The target is a DUF4468 domain-containing protein from Acinetobacter gerneri.

Target sequence: MFKSILTMSSIFYALSAATLSFATPVIVKDDQISDLIKKVEYRSQQDEKQITKIENQMLDRASWNIKCKYKVFDDTKVCLMQKGDLSVLHLNNQFIVNIGEKVLKNSMVSVKIDNHKIFQDREGLFRNANTMIEQFKRGNFVFARYVTSSKNQEIERKISLAGFTEAFNDMESQFLSLNNENKMKNL

Starting nanobody, numbered sequentially along the chain: DVQLVESGGGLVQPGGSLRLSCAASGFTFGFYAMSWFRQAPGKEREFIGAIDLFEDSTYYAVSEKGRFTISRDNSKNTLYLQMNSLRPEDTAVYYCAAGRLSSAGSSAEDAQYWGQGTLVTVSS

A model of the two together, with the target as the first chain:
């Protein structure tokens, strides 16, 4: 990974140093050395772009926090994934989307994914949220507007959906694994 | 209509124990973090501790660590506060509160719903 980039950079550096070593006995055409240097530079640039892309994808996934638990006494499975004011909850057989913190009692929470129609709820807790989740998977941004109880002030939020699908699939994989863990506990 | 109703308060001697209950209705209890606060005469409302919907993320005000235990039973929509080694300075009205998942607990401003309170008196 980083060693590969340093190795490509070291090769370029070594070629430059080798060029200085050829000062006396053998005539090497400048065009051939220039072409080689350009090829090495191009490969190094492409490697850097790919590493940056992978790093951004890892950061996007890491921006979503996932927590799962099987509640033995309730016989319930729960997983939560969160980024900022946005949470997605998987509770047994239902998905619930929560948007907003400290929402003023009885005020309206409005949620819009990209340019799609607005979802509204007075609690900011959208039950049976399969449609919203499918829009999250395809979308780029969630826009939310709600009134906070702490300041009685309207707030607008913009939350990036980068990494959402990967995090959601990871959450669902963990959710399914909760059944396997319960076999060992003899439930 | 949302209701939080505390019970179990009363008179107890120093060193005694008491368990408070908070019965919840009118909202989806399992999706809320729950917390306990208290207010002594002439003082501001004080945070005691909170428990999230996973029941494994509990945290307490530093002054209450080790004496008080918060628990919840989602099948009964009930929050509990077990108080041990009670002292006269624990005398107060005790309130339960409900708030959102990520910020419920450390500040009264974070709570969305409140109970009416139950009085605890610790006296000889």
């Amino acid at each position: 990974m980083f060693k590969s980039i340093l190795t490509m950079s070291s090769i370029f550096y070594a070629l430059s140093a080798a060029t200085l070593s050829f000062a006396t006995p053998v005539i090497v055409k400048d065009d051939q050395i220039s072409d080689l240097i350009k090829k090495v530079e191009y490969r190094s640039q492409q490697d850097e772009k790919q590493i940056t892309k992978i790093e951004n994808q890892m950061l996007d996934r890491a921006s979503w926090n996932i927590k799962c638990k099987y509640k033995v006494f309730d016989d319930t499975k729960v997983c939560l994934m969160q980024k900022g004011d946005l949470s997605v909850l998987h509770l047994n057989n239902q998905f619930i989307v929560n948007i907003g913190e400290k929402v003023l009692k009885n005020s309206m929470v409005s949620v819009k994914i990209d340019n799609h129609k607005i979802f509204q709820d007075r609690e900011g807790l959208f039950r049976n949220a399969n449609t919203m989740i499918e829009q999250f998977k395809r979308g780029n941004f969630v826009f939310a507007r709600y009134v906070t109880s702490s300041k009685n002030q309207e707030i607008e939020r913009k939350i990036s959906l980068a990494g959402f699908t990967e995090a959601f699939n990871d959450m669902e994989s963990q959710f399914l694994s909760l059944n396997n863990e319960n076999k060992m506990k003899n439930l | 209509d949302v209701q939080l109703v505390e019970s179990g308060g009363g008179l107890v001697q120093p060193g005694g124990s008491l368990r408070l209950s908070c019965a919840a209705s009118g909202f989806t209890f399992g999706f809320y973090a729950m917390s306990w606060f208290r207010q002594a005469p002439g003082k501001e409302r004080e945070f005691i501790g909170a428990i999230d919907l996973f029941e494994d993320s509990t945290y307490y005000a530093v002054s209450e660590k080790g004496r008080f235990t918060i628990s919840r039973d989602n099948s009964k929509n009930t929050l509990y506060l077990q108080m041990n080694s009670l002292r006269p300075e624990d005398t107060a009205v005790y309130y339960c509160a409900a708030g959102r998942l990520s910020s419920a607990g450390s500040s009264a401003e974070d709570a969305q719903y409140w109970g009416q309170g139950t009085l605890v008196t610790v006296s000889s």

Every structure and outcome here reflects how a computer model saw the interface, and none was measured in a laboratory.

The first round made the nanobody mutations L53R in CDR2 and R100K and D110K in CDR3, and it came out behind in the prediction. Neither this variant nor the starting design could be placed reliably on the target, so no contacts explained the difference. The starting design remained the template, the best design so far and the basis for the next mutations.

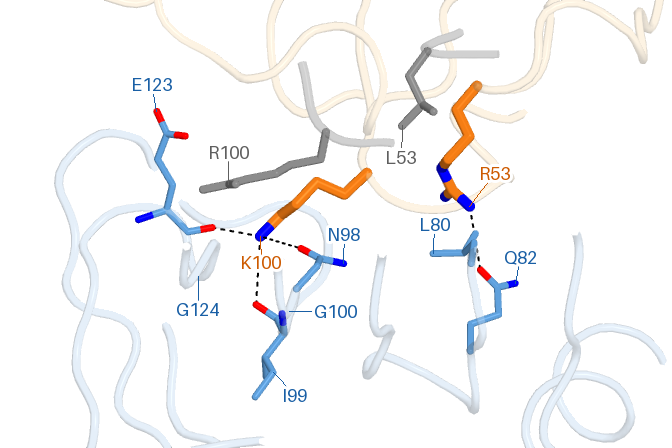
R100K and L53R are shown near target L80, Q82, N98 and E123, with old side chains in gray, new ones in orange and target residues in blue. These views use one predicted model apiece and draw its polar contacts as dashes; the discussion ignores those that don't recur across predictions.

Round two paired F54Q with L101Q and also fell behind. Two hydrophobic loop residues became polar, but the binding position stayed uncertain and offered no explanation.

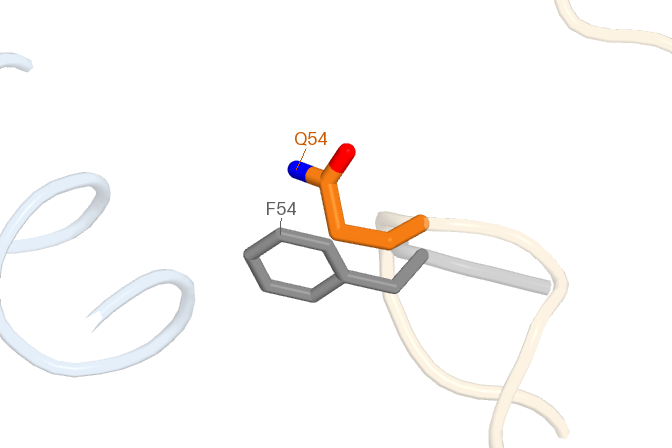
F54Q is shown with the old binder laid onto the new pose and no target residue near enough to draw.

With L53F and F54Q, round three finished behind the template. Moving the aromatic ring one place along CDR2 still left the nanobody without a dependable pose.

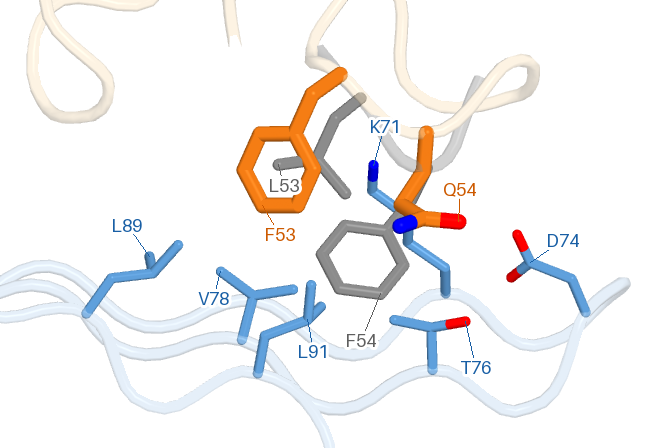
F54Q and L53F are shown near target K71, V78, L89 and L91, with the old binder laid onto the new pose.

Round four introduced D56E and Q112Y and came out far ahead in the prediction. The nanobody now had a well-defined position. In CDR2, E56 formed a salt bridge with target K67, while in CDR3, Y112 rested against target V103 and E123. Glutamate reaches one carbon farther than aspartate, and tyrosine offers a broad ring for packing, so either could have helped. Both mutations entered the template.

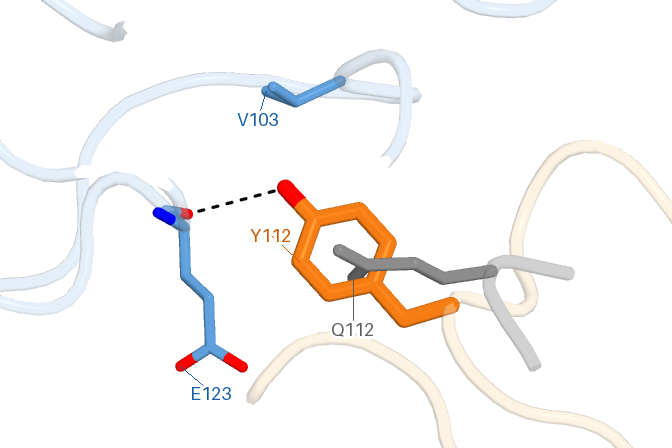
Q112Y is shown beside target V103 and E123.

T58S, in round five, ended about level with the template. Neither threonine nor serine at this CDR2 position touched the target consistently. Binder D110 gained a salt bridge to target K102 without evident benefit, and the template kept T58.

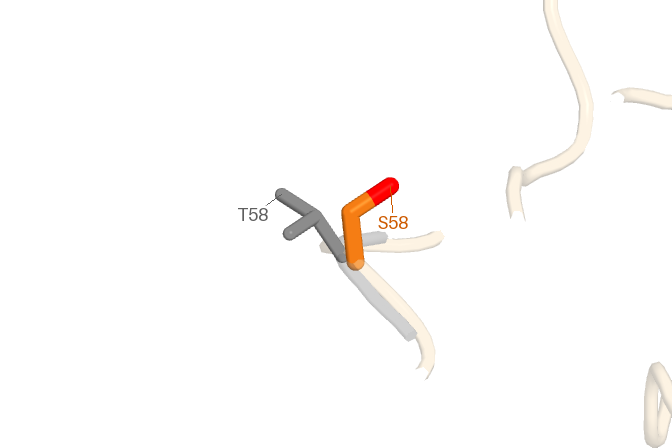
T58S is shown with no target residue near enough to draw.

Round six combined G30I and F31L in CDR1 with G99A in CDR3, and the prediction put it ahead. I30 reached target L91, where glycine had made no lasting contact. L31 kept the phenylalanine's contact with target I96 but gave up those with L89 and L91. Binder position 99 stayed off the target. Sharing this hydrophobic patch between two aliphatic side chains may have improved the fit, though no mutation was tested alone. All three were carried forward.

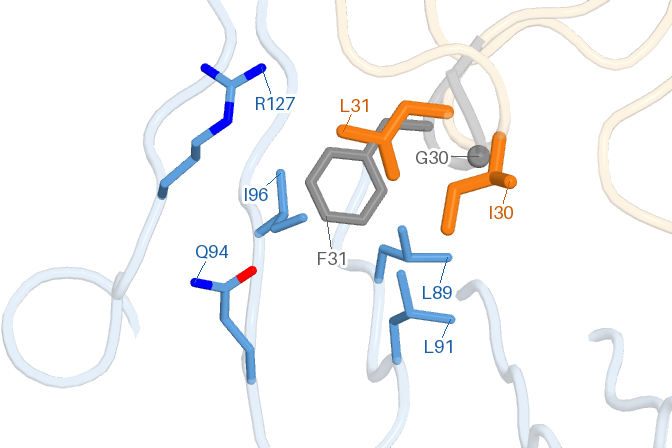
F31L and G30I are shown with target L89, L91 and I96.

In round seven, Y112N came out behind. The template's tyrosine lay against target V103, K105 and E123 and hydrogen-bonded to the backbone of N106 and R122. Asparagine only grazed V103. Although it can form hydrogen bonds, it was probably too short to reach these partners, and it had no ring to cover the surface.

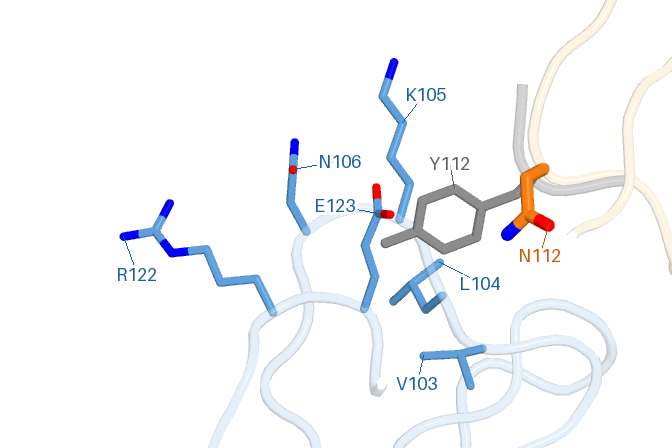
Y112N is shown among target V103, K105, N106, R122 and E123.

T28V, Y32F and F54D together left round eight far behind, with no reliable pose. Binder T28 had merely brushed target R127, but Y32 had packed against target L125 and made a hydrogen bond to E123, which phenylalanine's side chain cannot do. Binder F54 had nestled among target K67, C68, K69, V78 and L80, with a backbone hydrogen bond to K69. Lysines can look like an invitation for an acid, yet their long carbon stems also make good surfaces for a ring. Putting a small, charged aspartate there was a plausible cause, though the other mutations could have contributed.

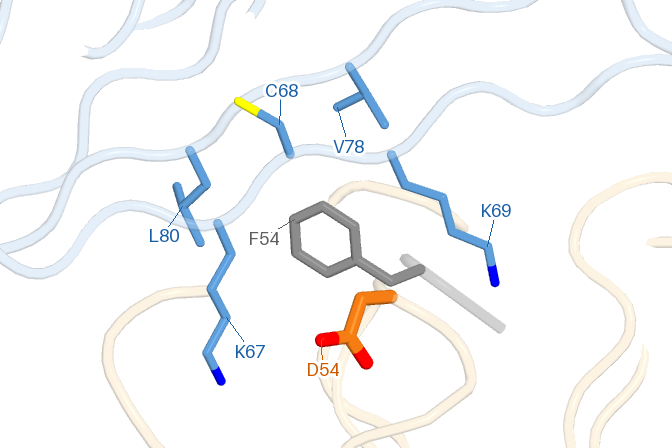
F54D is shown with target K67, C68, K69, V78 and L80.

Round nine tried F54V, R100G and Y113R and landed far behind in the prediction. V54 retained much of the ring's packing but lost target K69. Binder R100 had hydrogen-bonded to target N98 and the backbone of I99, G100 and E123 while leaning on V103, and glycine preserved none of this. R113 gained a salt bridge to target E123, but it still lay against target K105, as the tyrosine had, now bringing like charges together. Binder Y32 also lost its hydrogen bond to E123. The new interactions apparently could not repay these losses.

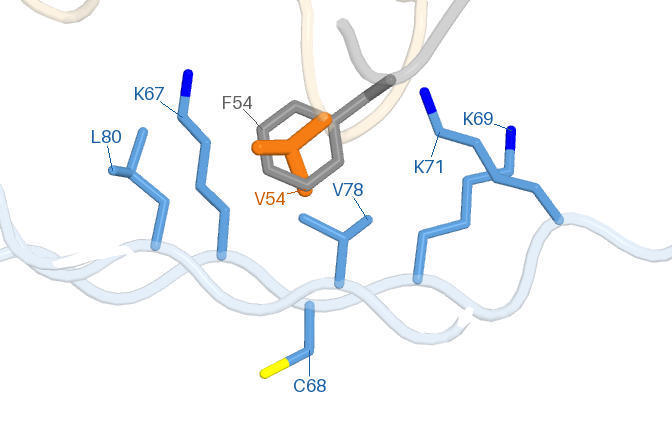
F54V is shown with target K67, C68, K69, V78 and L80.

Round ten made the single mutation Y112Q, which trailed the template. The restored glutamine only skimmed target V103 and lacked the tyrosine's hydrogen bonds, and binder R100 lost its bond to the backbone of target G100. Because binder E56 was still present, this reversal isolated a predicted contribution from Y112.

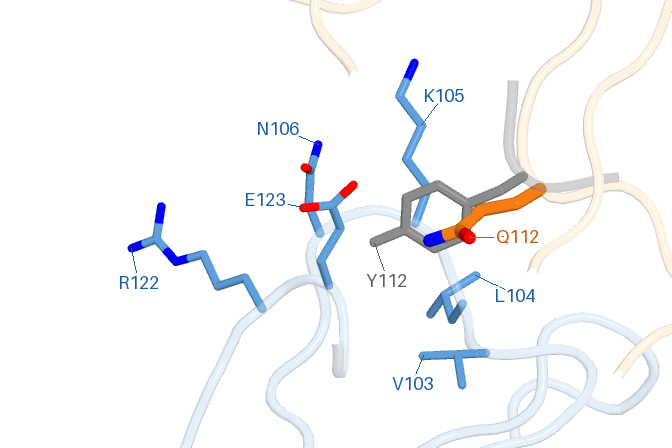
Y112Q is shown among target V103, K105, N106, R122 and E123.

When A33V accompanied Y112Q in round eleven, the design again came out behind. Neither residue at binder position 33 engaged the target, and Q112 made only glancing contact with target K105. Binder R100, L101 and E109 each lost an interaction too, suggesting a looser fit across CDR3.

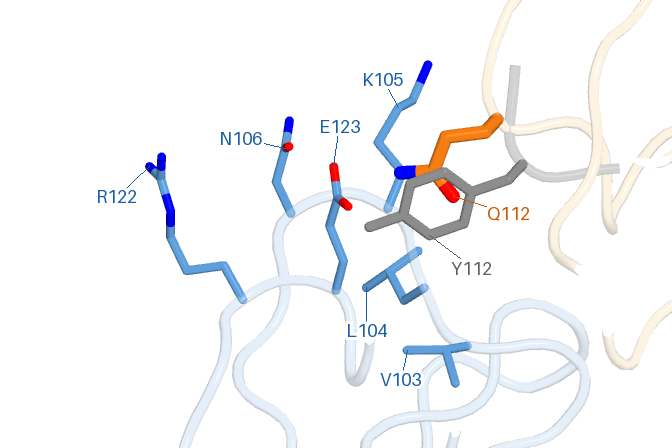
Y112Q is shown near target V103 through N106, R122 and E123.

The prediction placed round twelve, E56D with A111V, behind the template. The shorter D56 lost the salt bridge to target K67 and scarcely reached K67 or K69. Binder position 111 had no steady contact before or after, though neighboring Y112 lost its bond to target N106. New contacts elsewhere, including a hydrogen bond from binder S57 to target K67, did not compensate. The result fitted a need for glutamate's length without excluding a cost from valine.

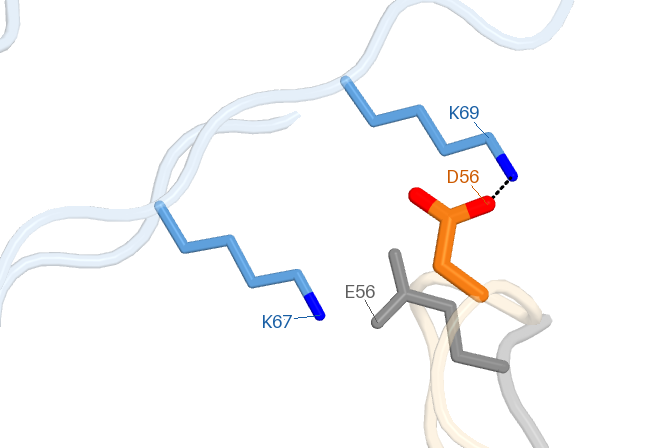
E56D is shown beside target K67 and K69.

Round thirteen joined F54D to E109L and fell far behind. The model could no longer settle on a pose. Besides losing the packing of F54, the binder lost the acid at 109, which had formed a salt bridge with target K102, touched S150 and made a backbone hydrogen bond to S149. Leucine cannot pair with a lysine's charge, so both mutations may have hurt.

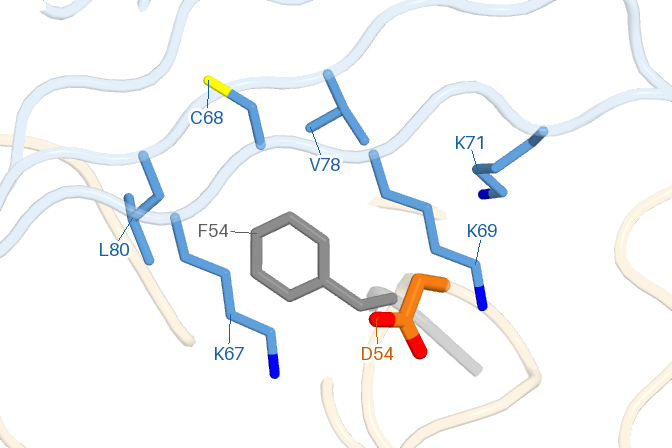
F54D is shown near target K67, K69, V78 and L80, with the variant laid onto the earlier design's pose.

F54V, R100Y and Y112S made up round fourteen, which also came out far behind. No trustworthy pose remained. Two well-packed rings had given way to small side chains and the arginine's hydrogen-bonding group was gone, probably removing too many anchors at once.

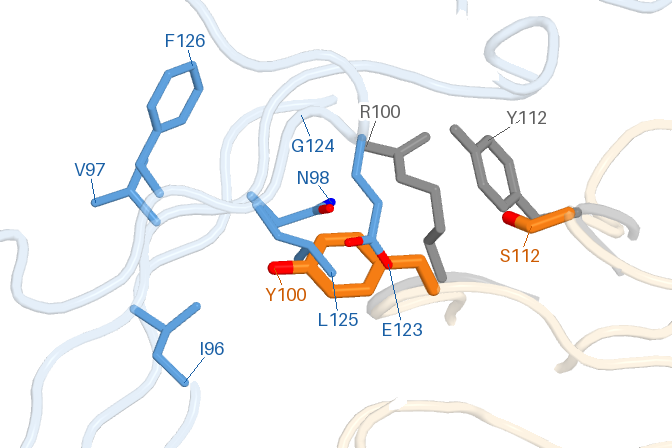
R100Y and Y112S are shown near target N98, E123 and L125, with the variant laid onto the earlier design's pose.

In round fifteen, L101F came out ahead in the prediction. Leucine at this CDR3 position had touched target L89, N98 and L125. Phenylalanine kept those contacts and added L80, S87 and I96, suggesting that the mostly hydrophobic patch had room for a larger side chain. Binder R100 also gained packing against target N98 and L125, and binder E55 formed a salt bridge with target K71. F101 joined the template.

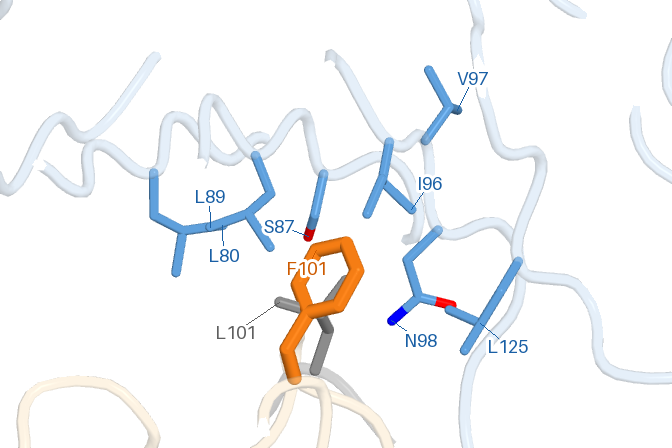
L101F is shown among target L80, S87, L89, I96, N98 and L125.

Round sixteen brought Y32K, R100H and E109D and finished far behind. K32 hardly touched target E123, losing the tyrosine's hydrogen bond there and its packing against L125. H100 held on to target N98 but made none of arginine's bonds to the target backbone. D109 lost the salt bridge with target K102 despite keeping its charge. Reach and geometry seemed to matter as well as polarity, although the separate effects were unresolved.

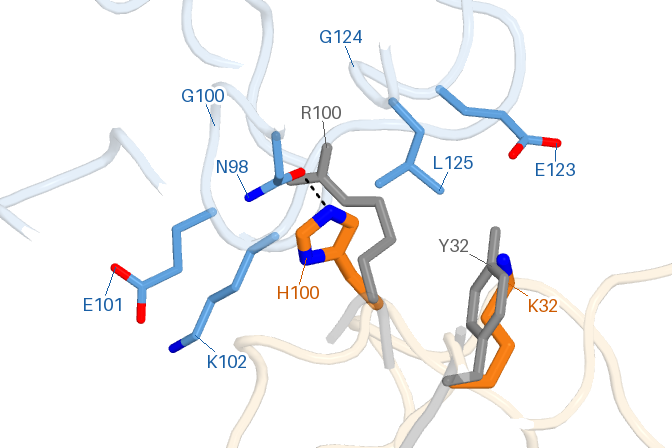
R100H and Y32K are shown with target N98, G100, E123 and L125.

E55L, R100T and Y112V put round seventeen behind in the prediction. L55 removed a negative charge near target D74 but sacrificed the salt bridge to K71. T100 kept only a hydrogen bond to target N98, V112 touched only target E123, and binder Y32 lost its bond to E123. The short replacements in CDR3 probably could not span the surface that arginine and tyrosine had covered.

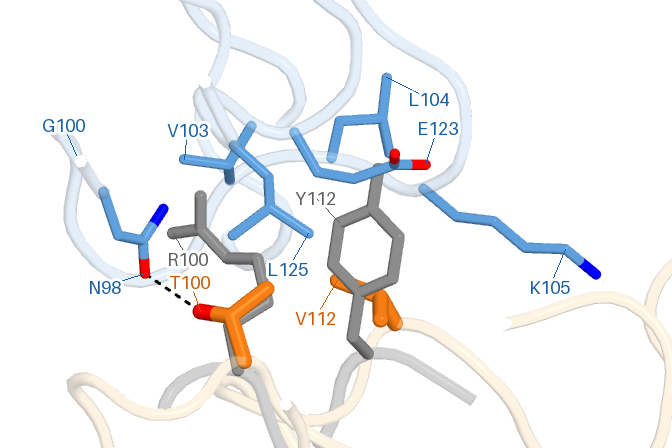
R100T and Y112V are shown with target N98, V103, K105 and E123.

The best design overall was the template from round fifteen, carrying G30I, F31L, D56E, G99A, L101F and Q112Y. It came out far ahead of the starting nanobody in the prediction, with a confidently modelled interface.

Final sequence: DVQLVESGGGLVQPGGSLRLSCAASGFTFILYAMSWFRQAPGKEREFIGAIDLFEESTYYAVSEKGRFTISRDNSKNTLYLQMNSLRPEDTAVYYCAAARFSSAGSSAEDAYYWGQGTLVTVSS

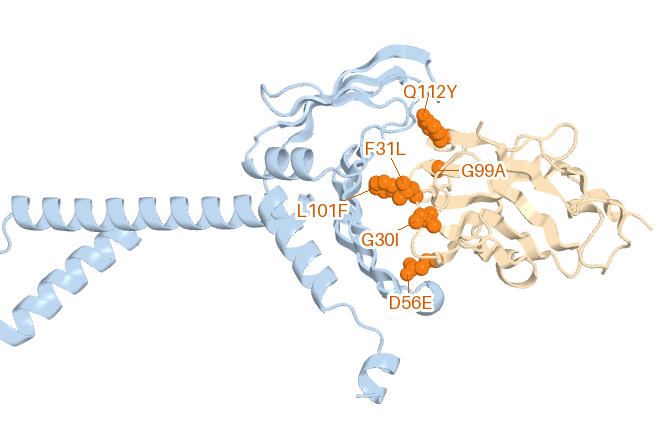
The whole final complex is shown with the target in pale blue, the binder in pale orange and side chains that differ from the start as orange spheres.

Against this target, the predictions favored aromatic anchors supported by long polar side chains. Single mutations gave the clearest evidence for binder F101, on the target patch around L89, I96 and L125, and for binder Y112, which combined packing with hydrogen bonds to the target backbone. Combined mutations also pointed to a ring at binder position 54, against target K67 to K69, V78 and L80, and to arginine at binder position 100, bonded to target N98 and nearby backbone.

Around those anchors, the favored design had glutamates at binder positions 55, 56 and 109 reaching target lysines, aliphatic residues at 30 and 31 covering target L91 and I96, and its Y32 bonded to target E123. The predictions argued against shrinking the anchors, placing an acid at binder position 54, or shortening the binder's E56 and E109 to aspartate on the assumption that the same charge would do the same job.